# Mutating a nanobody against ZnuC

The target was the zinc import ATP-binding protein ZnuC from Gammaproteobacteria: MSPVQPLAGRQAADDPLIRLQEVAVTFGGRSILQDVRLEVVPGRITTLVGNNGAGKTTLLRVVVGLTHTAAGRVWRAPQVRIGYVPQHFSVDANLPITARRFMALSGRANAARWQEVVADTGVEELLDQPLQGLSGGEMRRILLARALLQHPSVLALDEPAAGLDGRSQGALYRLIGTLRQRYGCAVVIISHDLNLVMAASDEVLCLEHGRIACRGAPASVIEHPEYQKLFGSHLGPDTGVFPHDHHDHSGPALAGGGRG

The starting nanobody, numbered sequentially along its chain, was: DVQLVESGGGLVQPGGSLRLSCAYSGSISDGLVMDWYRQAPGKERELVAGISIGVYDGADSTNYADSVKGRFTISRDSAKNTVYLQMNSLKPEDTAVYYCNARPAGYGGIYDYWGQGTQVTVSS

Folding the sequences together gives this model.
């Protein structure tokens, strides 16, 4: 798969945890996904981009096992554990629950795991607050923390940076990168933020009308005509020849995730 | 303390019909997959029909094994969190224990909940 796999002792970690082969999804007679191929690989951050209605959330739901396919094959390794942070998370407005209790409902993590996750996601000051009182960014960090407590091998995130300012979005991507490295999980993420996608992703998939229109490393994808159609012209210093290696780091900041 | 309550099994003649139901008692934010599986004696458990709830614009998606397409219909009552399997034109090879399975979404991990099973016997 990836030609860049120099890490020693990673034979099992290089095998895919989830594989989609020629996947199609139809819904109400409409084609939602067509001929989709995707491998979820340990330690890899894969980002799905595309316009609304392109099939991103449906694809993520196929990956996590929440949507049946009309055709193609989905394979998941027997021991795969999936953490899932959806774009929308509904909490009963009348449920009297703190963030601490909500996170604990995911099951028992030992004290060391709990402390590590709380520190990594920056949620310590949120734990005693009512869940319904959290901002969208705070809620998403709580959801991420809850997912991490499950010891996931795959972390699936649906627009976790939505509603955050650029600094906070950058911090969230750095956190995801750190967590991927620390916990060894594969990450599949839906995002619309071009700068963050280019800075954080190992692979980018551009979806259009339920198909993968282009894919590859961020630097290759930004030059692809299909990517440019989705996101328009990209202004960088000296962009007349899409050469290179401009690192636009405007806005890398830590951010929590949540919907609503 | 999630519960799955199955009902509707029984003995029926070939060509007959049965309707299975499965009530899911859990509270779920969004996204739920509910499946019917069956297991005949000496065989492995196999998927019969499934419904993915709230997949696209709030609508449901259904899936069927080839052996039951056109004869079985899965549906749900959203007010009751109950899933139904309408089984028409039953054949002796449909004889099995039928199990309800629920896989809730919107939480931080993977859970599978299984019912106790209900016997369906198609006998001349």
């Amino acid at each position: 798969m990836s030609p860049v796999q120099p890490l020693a002792g990673r034979q099992a970690a290089d095998d895919p945890l989830i594989r989609l082969q020629e996947v199609a999804v139809t819904f109400g007679g409409r084609s939602i996904l067509q001929d989709v191929r995707l491998e979820v690989v340990p330690g890899r951050i894969t980002t799905l981009v595309g316009n609304n209605g392109a099939g991103k959330t449906t694809l993520l739901r196929v990956v996590v096992g929440l949507t049946h396919t009309a055709a193609g094959r989905v394979w998941r390794a027997p021991q795969v554990r999936i953490g899932y942070v959806p774009q929308h998370f509904s909490v009963d407005a009348n449920l009297p629950i703190t963030a601490r209790r909500f996170m604990a409902l995911s099951g028992r993590a030992n004290a060391a795991r709990w402390q590590e996750v709380v520190a990594d996601t920056g949620v310590e000051e949120l734990l005693d607050q009512p869940l319904q009182g959290l901002s969208g960014g705070e809620m998403r960090r709580i959801l991420l923390a809850r997912a991490l407590l499950q010891h996931p091998s795959v972390l699936a995130l649906d627009e976790p940076a939505a509603g955050l300012d650029g600094r906070s979005q950058g911090a969230l991507y750095r956190l995801i990168g750190t967590l991927r490295q620390r916990y060894g999980c594969a990450v599949v993420i839906i995002s619309h933020d071009l700068n963050l996608v280019m800075a954080a992703s190992d692979e980018v998939l551009c979806l259009e009308h339920g198909r993968i229109a282009c894919r590859g490393a961020p630097a290759s994808v930004i030059e692809h005509p299909e990517y440019q159609k989705l996101f328009g012209s990209h202004l960088g210093p000296d962009t007349g020849v899409f050469p290179h290696d401009h690192h636009d780091h405007s806005g890398p900041a830590l951010a929590g995730g949540g919907r609503g | 303390d999630v519960q799955l309550v199955e009902s509707g099994g029984g003995l029926v003649q070939p060509g007959g019909s049965l309707r299975l139901s499965c009530a899911y008692s859990g509270s779920i934010s969004d996204g739920l997959v509910m499946d019917w599986y069956r297991q005949a004696p000496g065989k492995e458990r196999e998927l019969v029909a499934g419904i993915s709830i709230g997949v696209y614009d709030g609508a449901d998606s259904t899936n069927y094994a080839d052996s039951v397409k056109g004869r079985f219909t899965i549906s749900r009552d959203s007010a009751k969190n109950t899933v139904y399997l309408q089984m028409n034109s039953l054949k002796p090879e449909d004889t099995a224990v039928y199990y309800c399975n629920a896989r809730p979404a919107g939480y931080g991990g993977i859970y599978d909940y299984w019912g106790q099973g209900t016997q369906v016997t198609v006998s001349s």

None of these binders was made or assayed; all structures and binding effects are predictions.

## Design 1: S52G + Y107F

The S52G + Y107F variant was predicted to bind far less avidly than the starting nanobody, which remained the template. In CDR2, S52 had hydrogen-bonded to target H68, and in CDR3, Y107 had rested against target R146. Each mutation removed a hydroxyl, and the variant could not be placed reliably on the target.

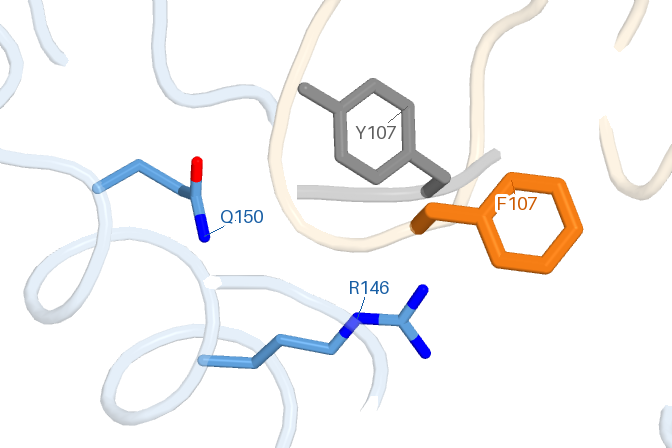
Y107F near target R146 and Q150, with the old side chain gray, the new one orange and target residues blue. These views use one predicted model apiece and draw its polar contacts as dashes; some don't hold up in repeat predictions, and the text doesn't count them.

## Design 2: P104R + Y107F

The P104R + Y107F variant's predicted affinity rose above the template's, and it became the new template. F107 packed against the target's helical residues F102 and R146, and its backbone hydrogen-bonded to R146. R104 only grazed target L66, where the proline had made no steady contact, while binder A105 lost its packing on L66. The nonpolar ring may have suited its aromatic neighbor, though releasing the proline's backbone constraint could also have helped. In hindsight, S52G looked the likelier liability in design 1.

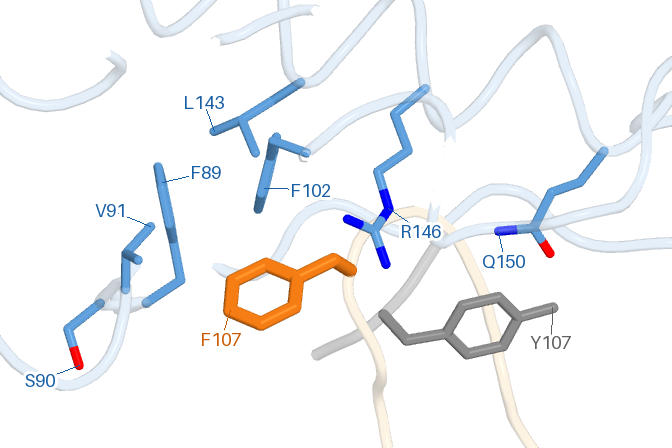
Y107F among target F89, F102, L143 and R146.

## Design 3: R103E + G109P

In silico, R103E + G109P lowered affinity sharply. In CDR3, R103 had donated a hydrogen bond to the backbone of target G65, which a negatively charged glutamate cannot do. Proline also stiffened the loop where G109 had brushed the target's I82–Y84 strand. Either change could explain why no dependable complex emerged.

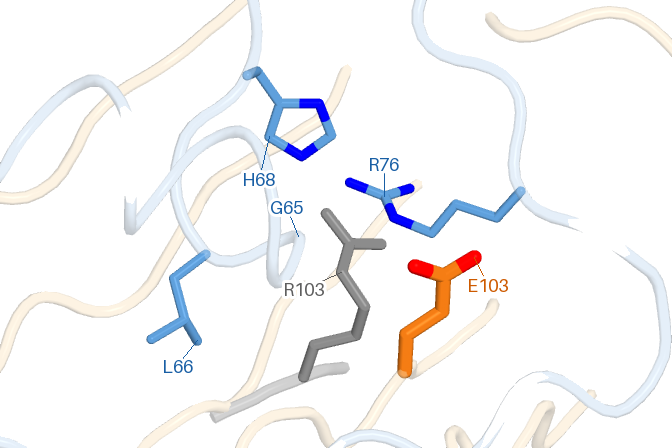
R103E near target G65, L66, H68 and R76.

## Design 4: R103Y + R104F

Checked in silico, R103Y + R104F looked like a major downgrade, with no convincing binding mode. Two flexible, charged CDR3 side chains became rigid rings. R104 had scarcely touched target L66, so disrupting the bond from R103 to target G65 seemed the more plausible cause.

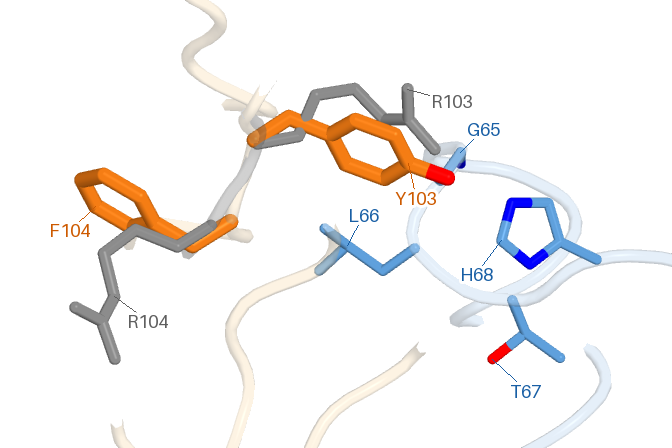
R103Y + R104F, overlaid on the template's pose, beside target G65 through H68.

## Design 5: Y56F + R103F

The Y56F + R103F variant was expected to bind far less avidly than the template, and its placement was uncertain. Y56F preserved the CDR2 ring that had packed against target F27. R103F was more drastic, leaving no side-chain donor for target G65.

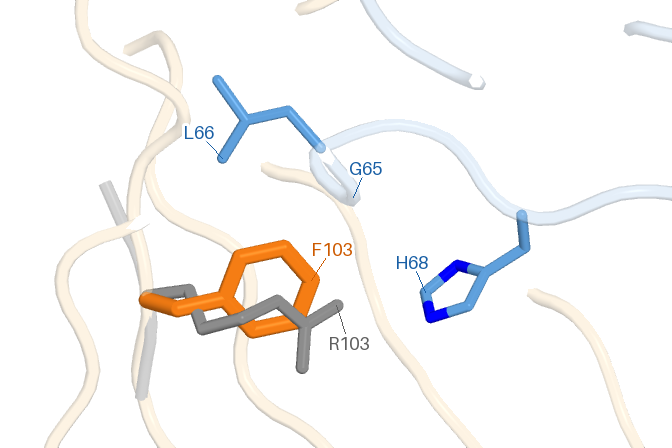
R103F, overlaid on the template's pose, beside target G65, L66 and H68.

## Design 6: Y56W + F107H

The Y56W + F107H variant's computed affinity sank below the template's. W56 still lay against target F27, but H107 left target F102 and R146 for target L105 and S106, and its backbone hydrogen bond switched to target Q150. Binder Y111 also gained a bond to Q150. The smaller, more polar histidine may have been a poorer partner for F102.

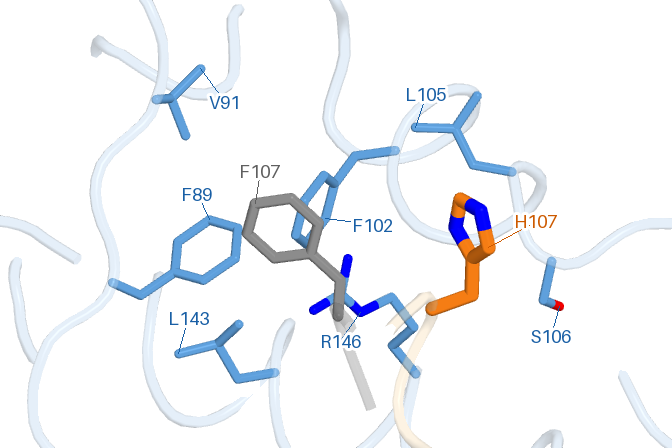
F107H among target F102, L105, S106 and R146.

## Design 7: R103K + I110V

In silico, R103K + I110V reduced affinity greatly. K103 kept the positive charge but merely packed against target G65, without the hydrogen bond. In CDR3, I110 had touched target V64, L66, I82 and Y84; valine, one carbon smaller, no longer reached I82. A new bond from binder Y111 to target Q150 apparently could not compensate.

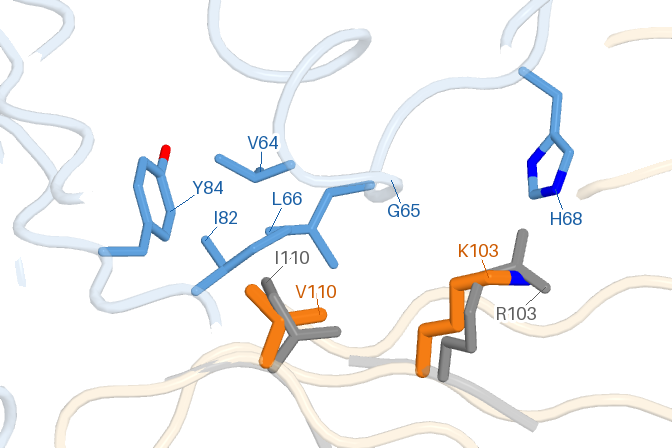
R103K + I110V near target V64, G65, L66, I82 and Y84.

## Design 8: G50F + R103K

Modelled affinity for G50F + R103K marked it as a severe downgrade, and the complex was poorly defined. G50, in CDR2, had lightly touched target H68, so a phenyl ring may have crowded that spot. Lysine again replaced the arginine that bonded to target G65, suggesting that charge alone was insufficient.

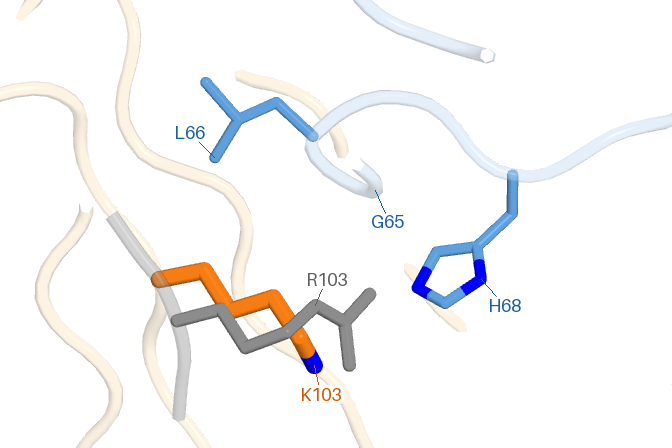
R103K near target G65, L66 and H68.

## Design 9: G50A + Y111T

The G50A + Y111T variant was predicted to bind much less avidly than the template and found no trustworthy pose. G50 had only skimmed target H68, and Y111, in CDR3, target R146 and Q150. Such light contacts did not explain the loss, although even a methyl group at position 50 may have been too much.

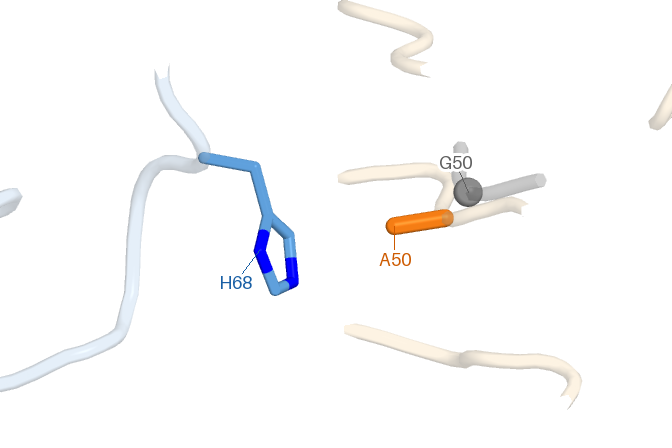
G50A beside target H68.

## Design 10: V33A + F107Y

The V33A + F107Y variant's predicted affinity fell below the template's, although the contacts persisted. A33, in CDR1, still touched target L66, and Y107 kept its packing on target F102 and R146 and its backbone bond. Alanine's smaller nonpolar surface or tyrosine's added hydroxyl might have been responsible.

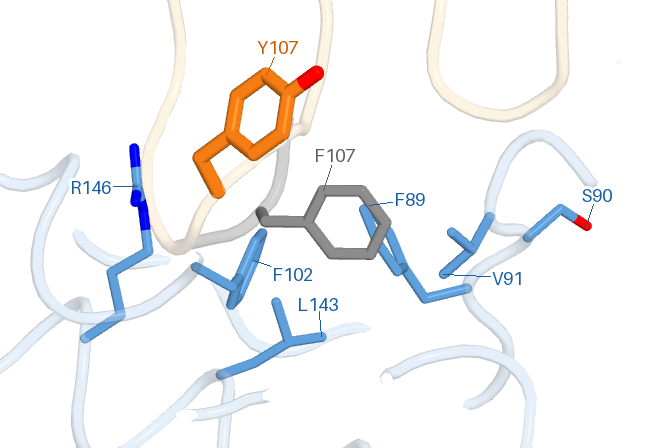
F107Y among target F89, F102, L143 and R146.

## Design 11: G50W + F107L

In silico, G50W + F107L cut affinity steeply and left no credible pose. Tryptophan put the largest side chain where glycine had sat near target H68. Leucine remained hydrophobic but lacked the flat ring that had met target F102 and R146. The two effects could not be separated.

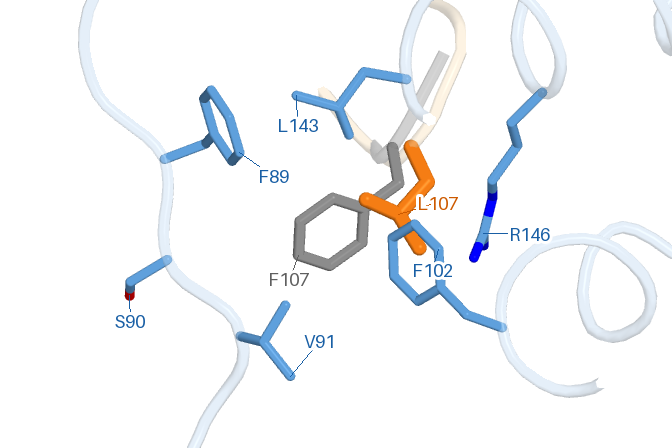
F107L, overlaid on the template's pose, among target F89, F102, L143 and R146.

## Design 12: G106S + G108L

Checked in silico, G106S + G108L looked like a large step down, with no reliable placement. G106 had made no lasting contact, but G108 had formed a backbone-to-backbone hydrogen bond with target Y84. Glycine permits backbone angles that other residues resist, and CDR3 may have needed these to meet the strand.

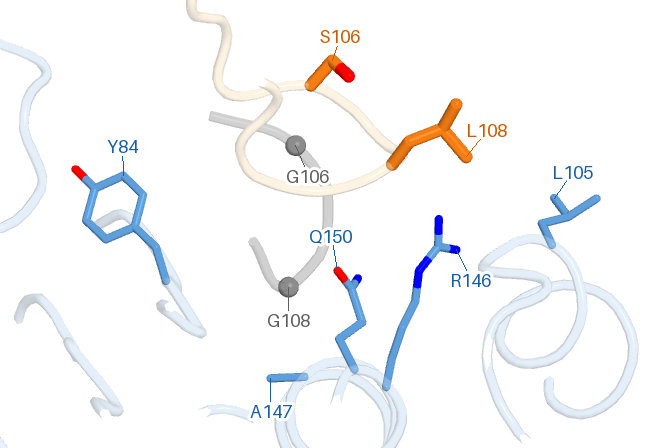
G106S + G108L, overlaid on the template's pose, near target Y84, R146 and Q150.

## Design 13: G109T + Y111L

The G109T + Y111L variant was expected to bind more avidly than the template and replaced it. T109 lightly touched target I82, Y84 and Q150, where glycine had brushed I82, G83 and Y84. L111 gave up the tyrosine's faint contacts with target R146 and Q150. The contacts did not account for the gain; threonine may have favored an extended backbone beside the target strand.

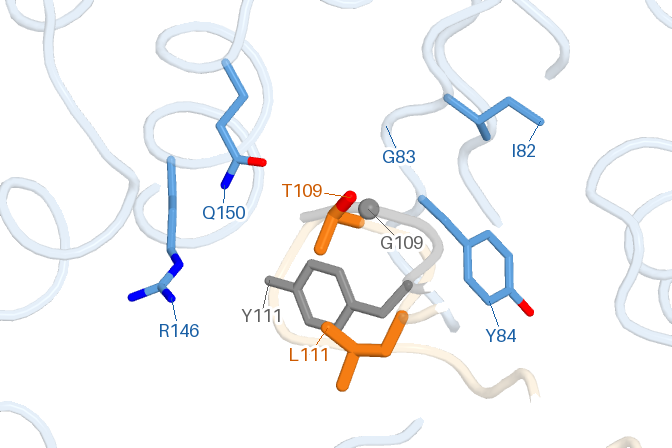
G109T + Y111L near target I82, Y84, R146 and Q150.

## Design 14: S52P + I110L

The S52P + I110L variant's computed affinity dropped far below the template's, and its binding mode was unresolved. S52 had hydrogen-bonded to both the backbone and side chain of target H68, and proline has neither a hydroxyl nor an amide hydrogen. Leucine also moved the branch point of I110, possibly spoiling its fit against target V64, L66, I82 and Y84.

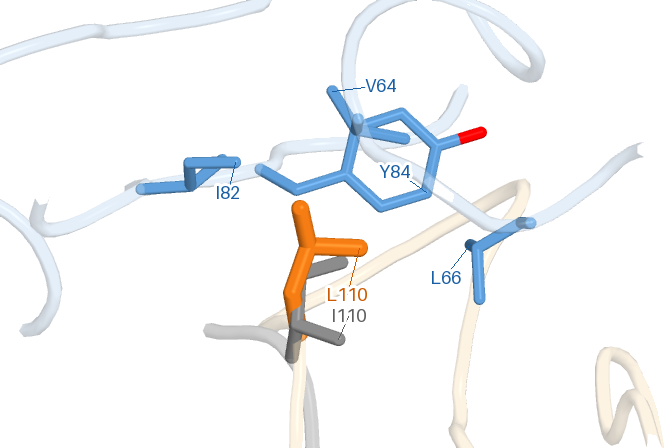
I110L, overlaid on the template's pose, among target V64, L66, I82 and Y84.

## Design 15: V55Y + T109L

In silico, V55Y + T109L left affinity about level, and the template was kept. In CDR2, V55 had grazed target R61 and L66, whereas Y55 packed on R61 and hydrogen-bonded to target T67. L109 packed on target Q150, and binder I110 gained a backbone bond with target I82. However, binder F107 lost its packing on target R146, and binder R103, now packing on target G65, approached the like-charged target R76. Gains and losses may have cancelled.

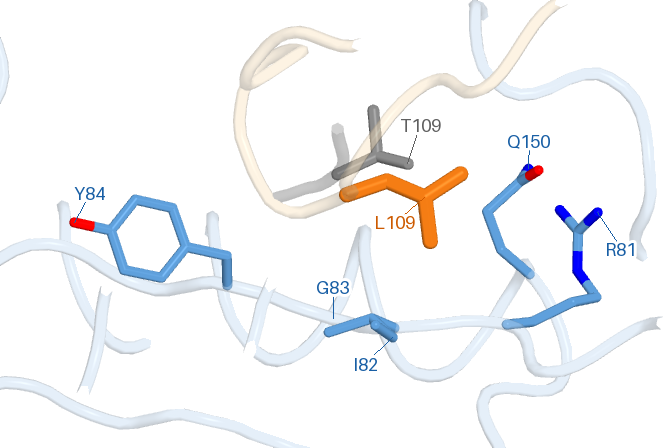
T109L near target I82, Y84 and Q150.

## Design 16: V33W + G106L

Checked in silico, V33W + G106L looked like a substantial downgrade, lacking any well-supported pose. V33 had nestled against target L66 and H68, where tryptophan was probably too bulky. Leucine also added bulk at G106, which had just reached target Y84.

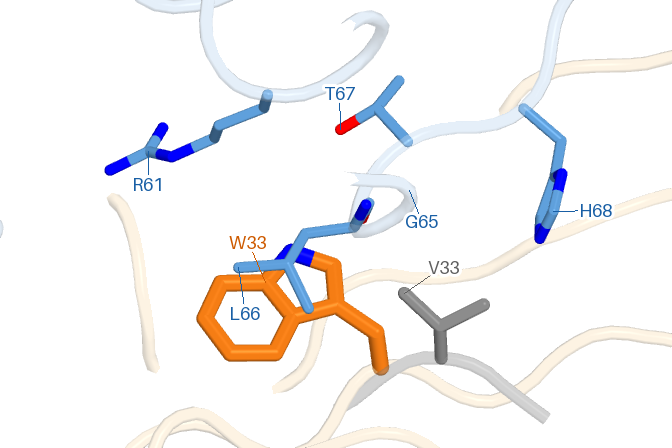
V33W near target R61, L66 and H68.

## Design 17: D57Y + R104K

The D57Y + R104K variant was predicted to bind more avidly than the template and took its place. In CDR2, D57 had made no steady contact, but Y57 packed against target F27 and I32 and hydrogen-bonded to target T58, using both ring and hydroxyl. Binder Y56 lost its contact with F27, while binder S52 gained one. The backbones of binder G31 and D60 formed bonds to target R61 and G28, respectively. K104 grazed target L66 just as arginine had, so D57Y was the likelier source of the gain.

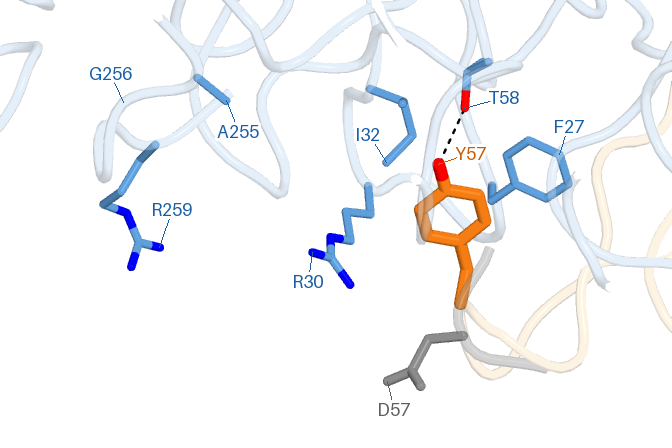
D57Y near target F27, R30, I32 and T58.

## The resulting nanobody

Design 17 was the best overall, carrying D57Y, P104K, Y107F, G109T and Y111L relative to the start. Its predicted binding was far better than the starting nanobody's, and its interface was modelled with confidence.

Its sequence was: DVQLVESGGGLVQPGGSLRLSCAYSGSISDGLVMDWYRQAPGKERELVAGISIGVYYGADSTNYADSVKGRFTISRDSAKNTVYLQMNSLKPEDTAVYYCNARKAGFGTILDYWGQGTQVTVSS

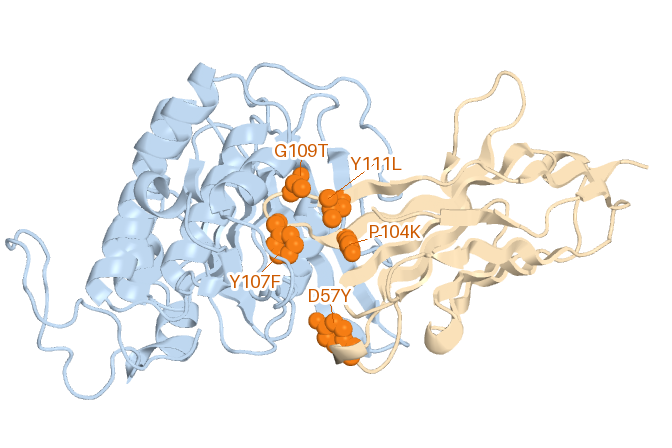
The whole complex, with the target pale blue, the binder pale orange and side chains that differ from the start as orange spheres.

## What ZnuC wants from a binder

Because mutations came in pairs, preferences at single positions are inferences. In CDR3, the predictions favored phenylalanine at 107 against target F89, F102, L143 and R146, and isoleucine at 110 against target V64, L66, I82 and Y84. They also favored arginine at 103 and glycine at 108 for hydrogen bonds to the backbones of target G65 and Y84.

Around target H68, the favored arrangement combined binder V33 and N63 for packing, D35 and S52 for hydrogen bonds, and no side chain at 50. Tyrosine at 57 suited the mixed nonpolar and polar patch of target F27, I32 and T58.

The predictions argued against replacing binder R103, even with lysine, and against removing the S52 hydroxyl, reshaping I110 or enlarging G50, G106 or G108. Binder positions 104 and 109 appeared more tolerant, although the design with proline at 109 fared badly.